# Mutations at the interface of a minibinder with a Cytophagales DUF4136 protein

Target, a DUF4136 domain-containing protein from Cytophagales: MKKLMWVLALLPVQFAMAQNITVNADKKLNTDFTKYKTYAYASQVDSKLDEGFYFLNDLVLKKRIRDAVTFAMDGRGYKYTRTKPDLLVNFRVFDKPATIKGFTGYGQRYWSNEEYRDPESATTYDVKAGTLLLSLLDMKTGQVVWQGFASGLMDGNVFNRNEDKIREAVTLIFDKYNTRADGISKR

Starting binder, 65 residues: SDPDFPVVNREILEIIYIEDGDTDEVTEVLIIVLEIDENGRRRRRRFTIDARTGRLIESIIIEQD

Predicted starting complex, target first:
Amino acid sequence: MKKLMWVLALLPVQFAMAQNITVNADKKLNTDFTKYKTYAYASQVDSKLDEGFYFLNDLVLKKRIRDAVTFAMDGRGYKYTRTKPDLLVNFRVFDKPATIKGFTGYGQRYWSNEEYRDPESATTYDVKAGTLLLSLLDMKTGQVVWQGFASGLMDGNVFNRNEDKIREAVTLIFDKYNTRADGISKR
Amino acid sequence: SDPDFPVVNREILEIIYIEDGDTDEVTEVLIIVLEIDENGRRRRRRFTIDARTGRLIESIIIEQD
Repeated sequence: MKKLMWVLALLPVQFAMAQNITVNADKKLNTDFTKYKTYAYASQVDSKLDEGFYFLNDLVLKKRIRDAVTFAMDGRGYKYTRTKPDLLVNFRVFDKPATIKGFTGYGQRYWSNEEYRDPESATTYDVKAGTLLLSLLDMKTGQVVWQGFASGLMDGNVFNRNEDKIREAVTLIFDKYNTRADGISKR
Repeated sequence: SDPDFPVVNREILEIIYIEDGDTDEVTEVLIIVLEIDENGRRRRRRFTIDARTGRLIESIIIEQD
């Protein structure tokens, strides 16, 4: 006799994770991520190569994002340090639409001493209001080597500050980050 | 000045403020500078500055043509 499994548990887990938060990530080409072991935080970044500059003055939101990032980084075997970290973590929130730059062509144009090698190779992302951007910078070079962003984080007309929602967003962003500092594939 | 790289122009590309994770105080400032010599060669230099004293801690060339 056949069972009624038309209920399909498909509705529970997969559906909830996909519904309200969308995620994208971008990685600088030809970067050896296995060399990074330690991190610290950068409170702001001012760059002519990366349009957009943002202070996060919401201390509650800043702490919730930082706590979620600390959990994600530590869980991957990275160590926080005040002394010569390998990576700097920066994050920005967008309460209005903006454009962020991808990595394709960005660093190569600059490094090749060709000012406009191939503008069509540059990648940009139009982000909506309610986007959290996380950037990993190589401390030695100051370059962004990886970035991930999550959209769908508005609560009415303000950026969502709910701790569980922030943790979910950061978790989903770091699910796109495929490197660990401890060499363990799965935990 | 470096005689092998006679700089004629400098441009600040990036300023990065490193924070203490416990106190939120800025502890170091990184300044990434583009240097261009008289022949048009380009290199990037990083200055590391103690945020409390303003003293230069380190100056390194990151990358050069």

The binder's first strand paired, backbone to backbone, with the target segment from Tyr41 to Lys48. Nonpolar binder side chains covered a patch formed by target Leu88, Leu137, Met139 and Gly142, while acidic ones met target Lys62, Arg66 and Arg82. All structures and binding outcomes described here came from prediction, not measurement. Each step was compared with its parent, the best design up to that point.

## The pairing strand and its surroundings

The first step put glycine in place of Ile18 and aspartate in place of Ile60. Binder Ile18 had rested on target Leu88 and Met139, whereas Ile60 only grazed target Lys140. Introducing the pair brought a steep decline in predicted binding, and it was discarded. No reliable pose emerged. Glycine probably removed nonpolar packing and loosened the strand, although the aspartate may also have contributed.

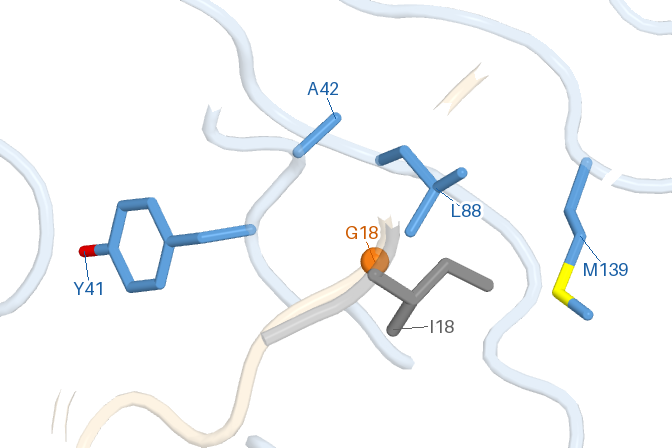
Glycine (orange) in place of binder Ile18 (gray), with target Tyr41, Ala42, Leu88 and Met139 (blue). The close-ups each come from a single predicted structure, whose polar contacts are dashed; some don't hold up in repeat predictions, and the text doesn't count them.

Next came threonine in place of Ile12, a first-strand residue in marginal contact with target Lys48. Taken on its own, the mutation appeared to favor binding in the model, and it entered the parent. Thr12 remained just as peripheral, while binder Ile60 settled against target Lys140. The local contacts did not explain the gain.

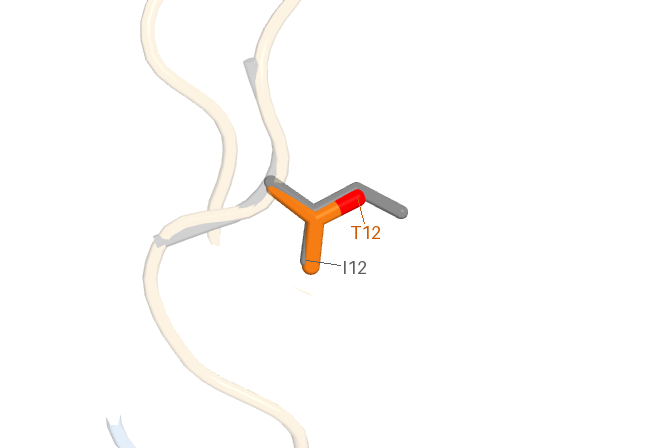
Threonine in place of binder Ile12, with no target residue near enough to draw.

Lysine in place of Glu14 was combined with glutamate in place of Asp22. Glu14 had lain against target Ser47, and Asp22 had formed a salt bridge with target Arg82. Carrying both, the binder was predicted to bind far worse than the parent, which was retained. The variant could not be placed with confidence. Charge reversal on the strand, a longer acid in the loop, or both may have been responsible.

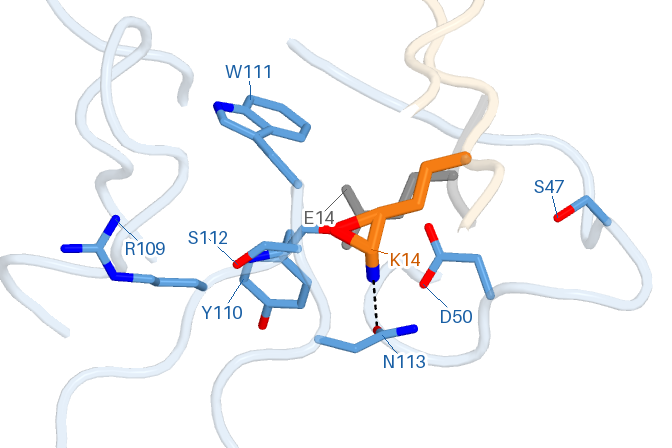
Lysine in place of binder Glu14, with target residues including Ser47, Asp50, Arg109 and Trp111.

On the fourth strand, asparagine was tried in place of Ile60, which now leaned on target Lys140. Put simply, the mutation made the modelled binder stick less tightly, and it was dropped. Asn60 held no lasting contact, and a backbone hydrogen bond from binder Tyr17 to target Ser43 disappeared. A short amide presumably suited the hydrocarbon stem of the lysine less well than isoleucine did.

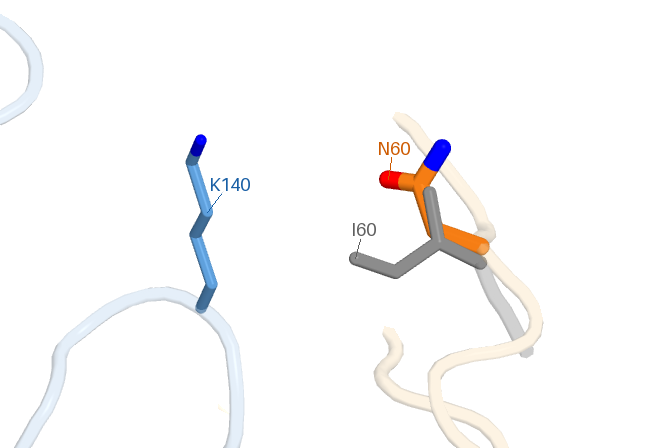
Asparagine in place of binder Ile60, beside target Lys140.

## The acidic loop and the contacts around target Lys140

The following step placed isoleucine in place of Gly21, a loop residue whose backbone was hydrogen-bonded to target Tyr80. Its introduction gave an improvement in predicted binding, and it was carried forward. Ile21 kept that bond, added a backbone hydrogen bond to target Arg66, and nestled against target Tyr41, Arg66 and Tyr80. The branched side chain likely covered aromatic and aliphatic surface that glycine could not reach.

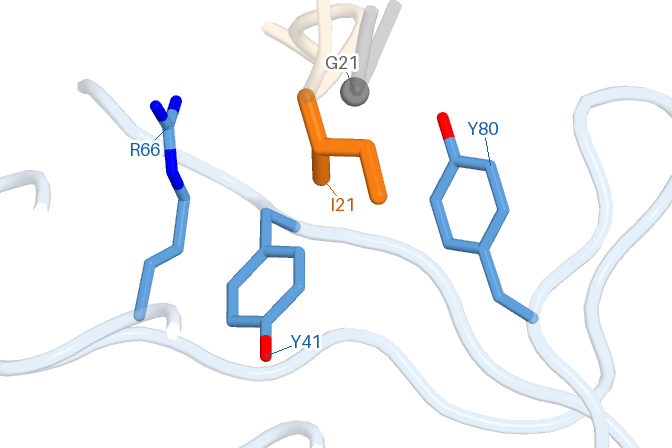
Isoleucine in place of binder Gly21, with target Tyr41, Arg66 and Tyr80.

Tyrosine was then tested in place of Arg46, a third-strand residue that hydrogen-bonded to the backbone of target Met139 and lay along target Lys140. By itself, the mutation appeared to disfavor computed binding and was not kept. Tyr46 still touched Lys140 but lacked the hydrogen bond, suggesting that the long, flexible arginine reached a backbone acceptor that the rigid ring could not.

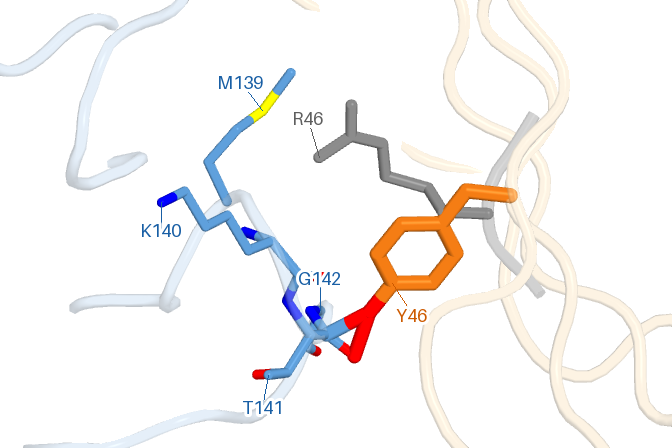
Tyrosine in place of binder Arg46, with target Met139 through Gly142.

Alanine in place of Asp20 came together with leucine in place of Ile62. Asp20 had been salt-bridged to target Arg82, and Ile62 had sat against target Thr141. With these mutations, the binder was expected to bind much worse than the parent, and both were set aside. No dependable complex was obtained. Loss of the salt bridge was a plausible cause, but neither mutation was tested alone.

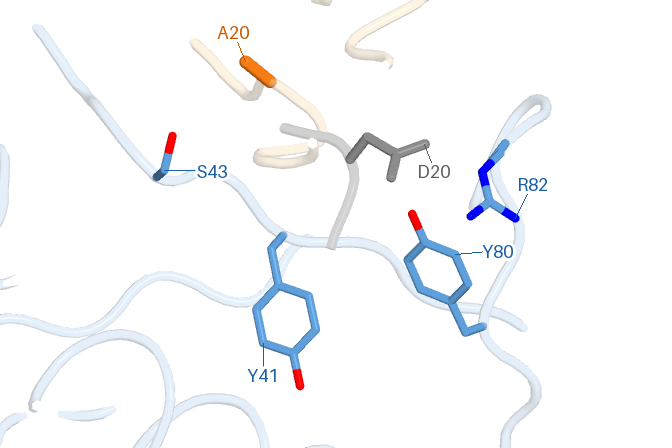
Alanine in place of binder Asp20, overlaid on the parent's pose, with target Tyr41, Ser43, Tyr80 and Arg82.

## Side chains along the first strand

Valine was introduced in place of Thr12, which only brushed target Lys48. In short, the binder was predicted to stick about as before, so threonine stayed. Val12 was equally peripheral, and binder Glu14 gained a contact with target Val45. The earlier benefit at this position may therefore have reflected a side chain smaller than isoleucine more than the hydroxyl group.

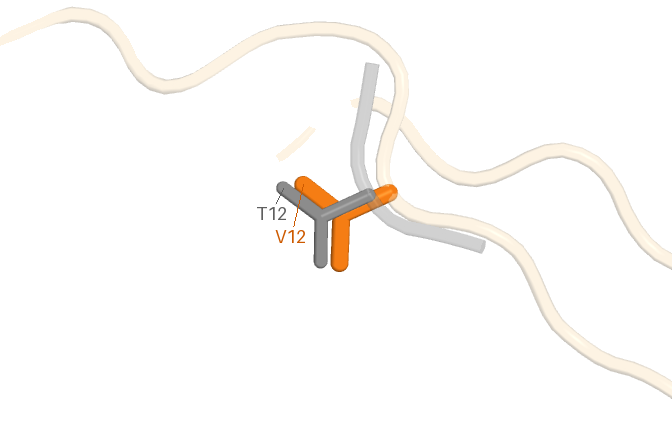
Valine in place of binder Thr12, with no target residue within drawing range.

Another step put glutamine in place of Tyr17, which paired with the backbones of target Ser43 and Gln44 and also rested on Gln44. Introducing it produced no clear shift in predicted binding, and the parent stood. Gln17 kept only the backbone bond to Ser43, and binder Ile21 lost its packing against target Arg66. The aromatic ring thus seemed dispensable.

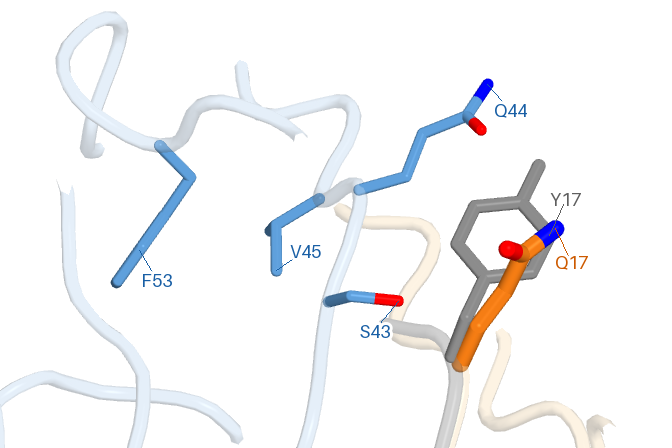
Glutamine in place of binder Tyr17, with target Ser43, Gln44, Val45 and Phe53.

Phenylalanine followed in place of Glu19. The glutamate had paired with the backbone of target Tyr41, touched and hydrogen-bonded to target Ser43, and formed salt bridges with target Lys62 and Arg66. Taken alone, the mutation appeared roughly neutral for modelled binding and was not adopted. Phe19 preserved the backbone bond and lay against target Ala42 and Ser43.

Further along the strand, binder Ile15 switched its backbone partner from target Asp46 to Val45, and binder Tyr17 let go of target Gln44. Binder Glu14 hydrogen-bonded to Gln44 but approached the like charge of Asp46. New packing may have offset the lost salt bridges.

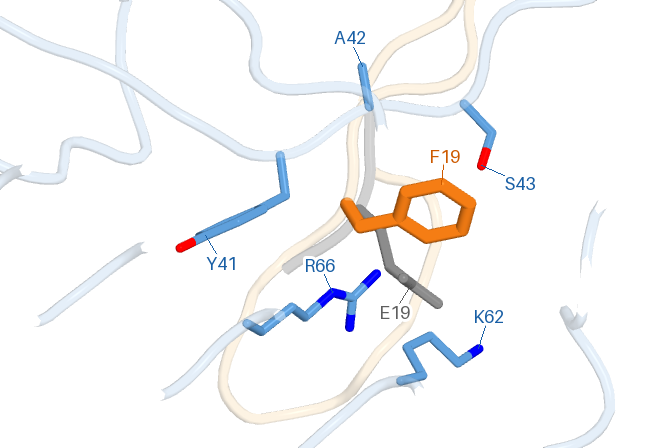
Phenylalanine in place of binder Glu19, with target Tyr41, Ala42, Ser43, Lys62 and Arg66.

## The nonpolar patch and its borders

Glutamate in place of Asp24 was paired with phenylalanine in place of Leu30. Asp24 had made a salt bridge with target Arg66, while Leu30, on the second strand, had contacted target Met139. Carrying the pair, the binder was computed to bind far worse than the parent, and both mutations were rejected. Its position on the target became uncertain. Crowding by the ring or a displaced salt bridge could have accounted for this.

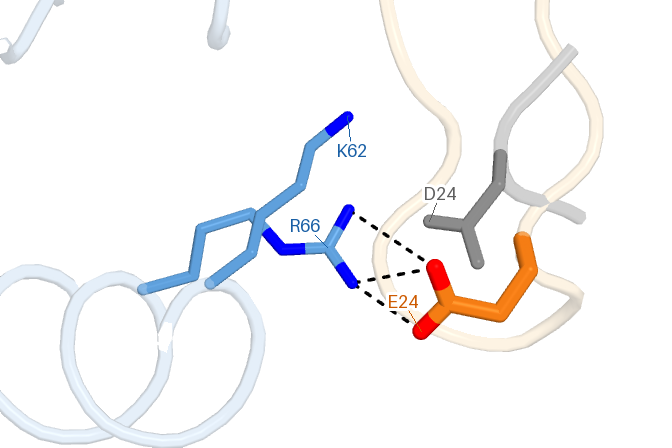
Glutamate in place of binder Asp24, with target Lys62 and Arg66.

The next step combined tyrosine in place of Ile16 with tryptophan in place of Leu30. The original residues had touched target Val45 and Met139, respectively. Put simply, the pair made the binder stick far less tightly in the prediction, leaving the parent unchanged. No credible pose was found. Two large rings may have overfilled a closely fitted surface. This step and the preceding one both enlarged Leu30, but neither isolated its effect.

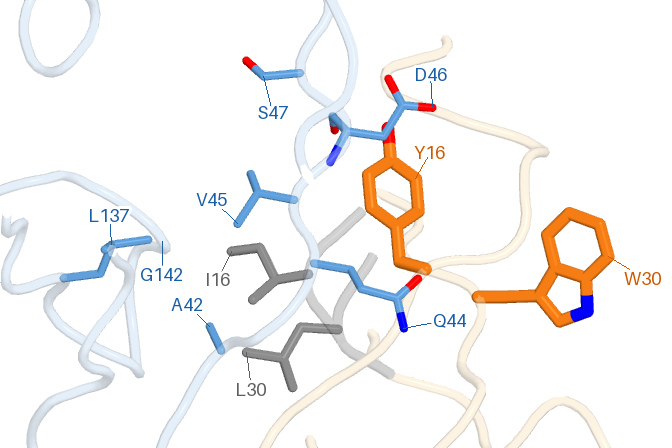
Tyrosine in place of binder Ile16 and tryptophan in place of Leu30, overlaid on the parent's pose, with target residues including Val45, Leu137 and Gly142.

Tyrosine was also tried in place of Ile62, the fourth-strand neighbor of target Thr141. Its introduction brought no appreciable shift in expected binding, and isoleucine was retained. Tyr62 maintained the contact and added a hydrogen bond to the Thr141 backbone, which perhaps did little more than replace a bond to water.

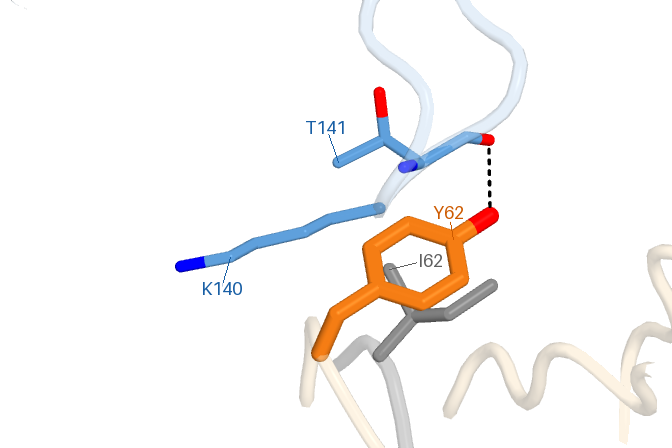
Tyrosine in place of binder Ile62, with target Lys140 and Thr141.

Threonine in place of Ile15 was accompanied by phenylalanine in place of Leu34. Ile15 had paired with the backbone of target Asp46, whereas Leu34, on the second strand, had no persistent target contact. Taken together, the mutations appeared to favor predicted binding, and both joined the parent. Thr15 kept the backbone bond, Phe34 reached target Trp111, and binder Glu14 gained contact with target Val45. Aromatic packing offered a likely explanation, though a contribution from threonine could not be excluded.

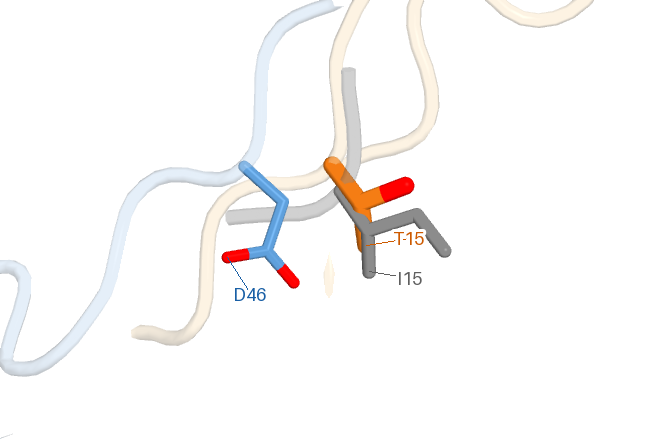
Threonine in place of binder Ile15, beside target Asp46.

Methionine was then put in place of Gln64, a fourth-strand residue that skimmed target Trp111. Carrying it, the binder was predicted to bind much like the parent, so glutamine remained. Met64 likewise made only glancing contact, probably too little for its nonpolar character to matter.

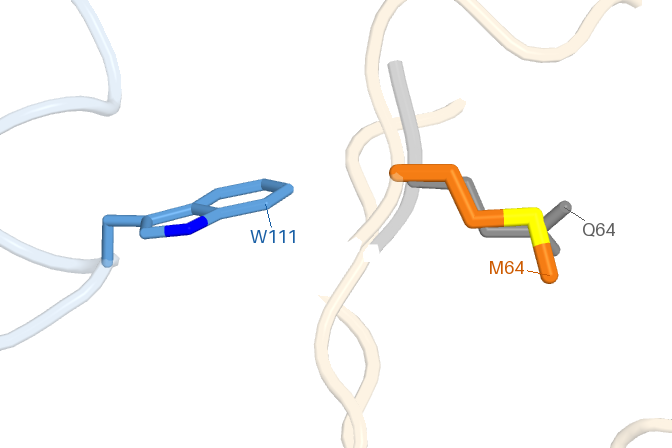
Methionine in place of binder Gln64, beside target Trp111.

## The interface as a whole

The best design carried Thr12, Thr15, Ile21 and Phe34. It had a confidently modelled interface and was predicted to bind far better than the starting binder.

Final sequence: SDPDFPVVNRETLETIYIEDIDTDEVTEVLIIVFEIDENGRRRRRRFTIDARTGRLIESIIIEQD

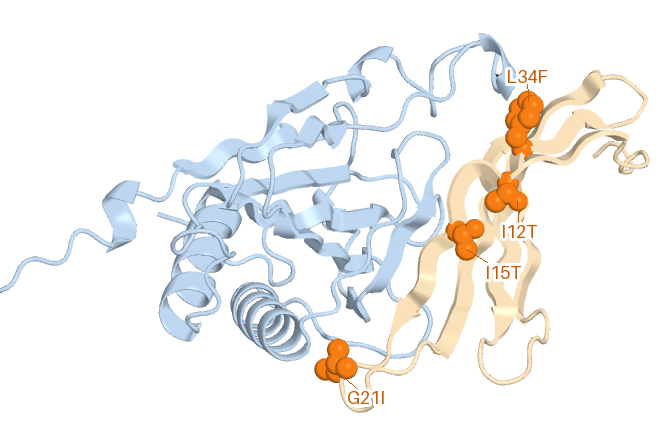
The final complex, with the target in pale blue, the binder in pale orange and the mutated side chains as orange spheres.

The predictions favored a binder whose first strand paired with target Tyr41 to Lys48, with aliphatic side chains at binder positions 16, 18, 30 and 32 covering the adjacent nonpolar patch. They preferred a branched hydrophobe at 21 against target Tyr41 and Tyr80, arginine at 46 for the target Met139 backbone, and isoleucine at 60 along target Lys140. Threonine or valine suited position 12, and an aromatic ring at 34, facing target Trp111, was favored in combination with Thr15. Binder positions 17, 19, 62 and 64 each tolerated the one alternative tried.

The predictions argued against tyrosine at 46 and asparagine at 60. On the weaker evidence of paired mutations, they also discouraged glycine at 18, large rings at 16 and 30, a positive charge at 14, and changes to the aspartates at 20, 22 and 24 that met target Arg82 and Arg66.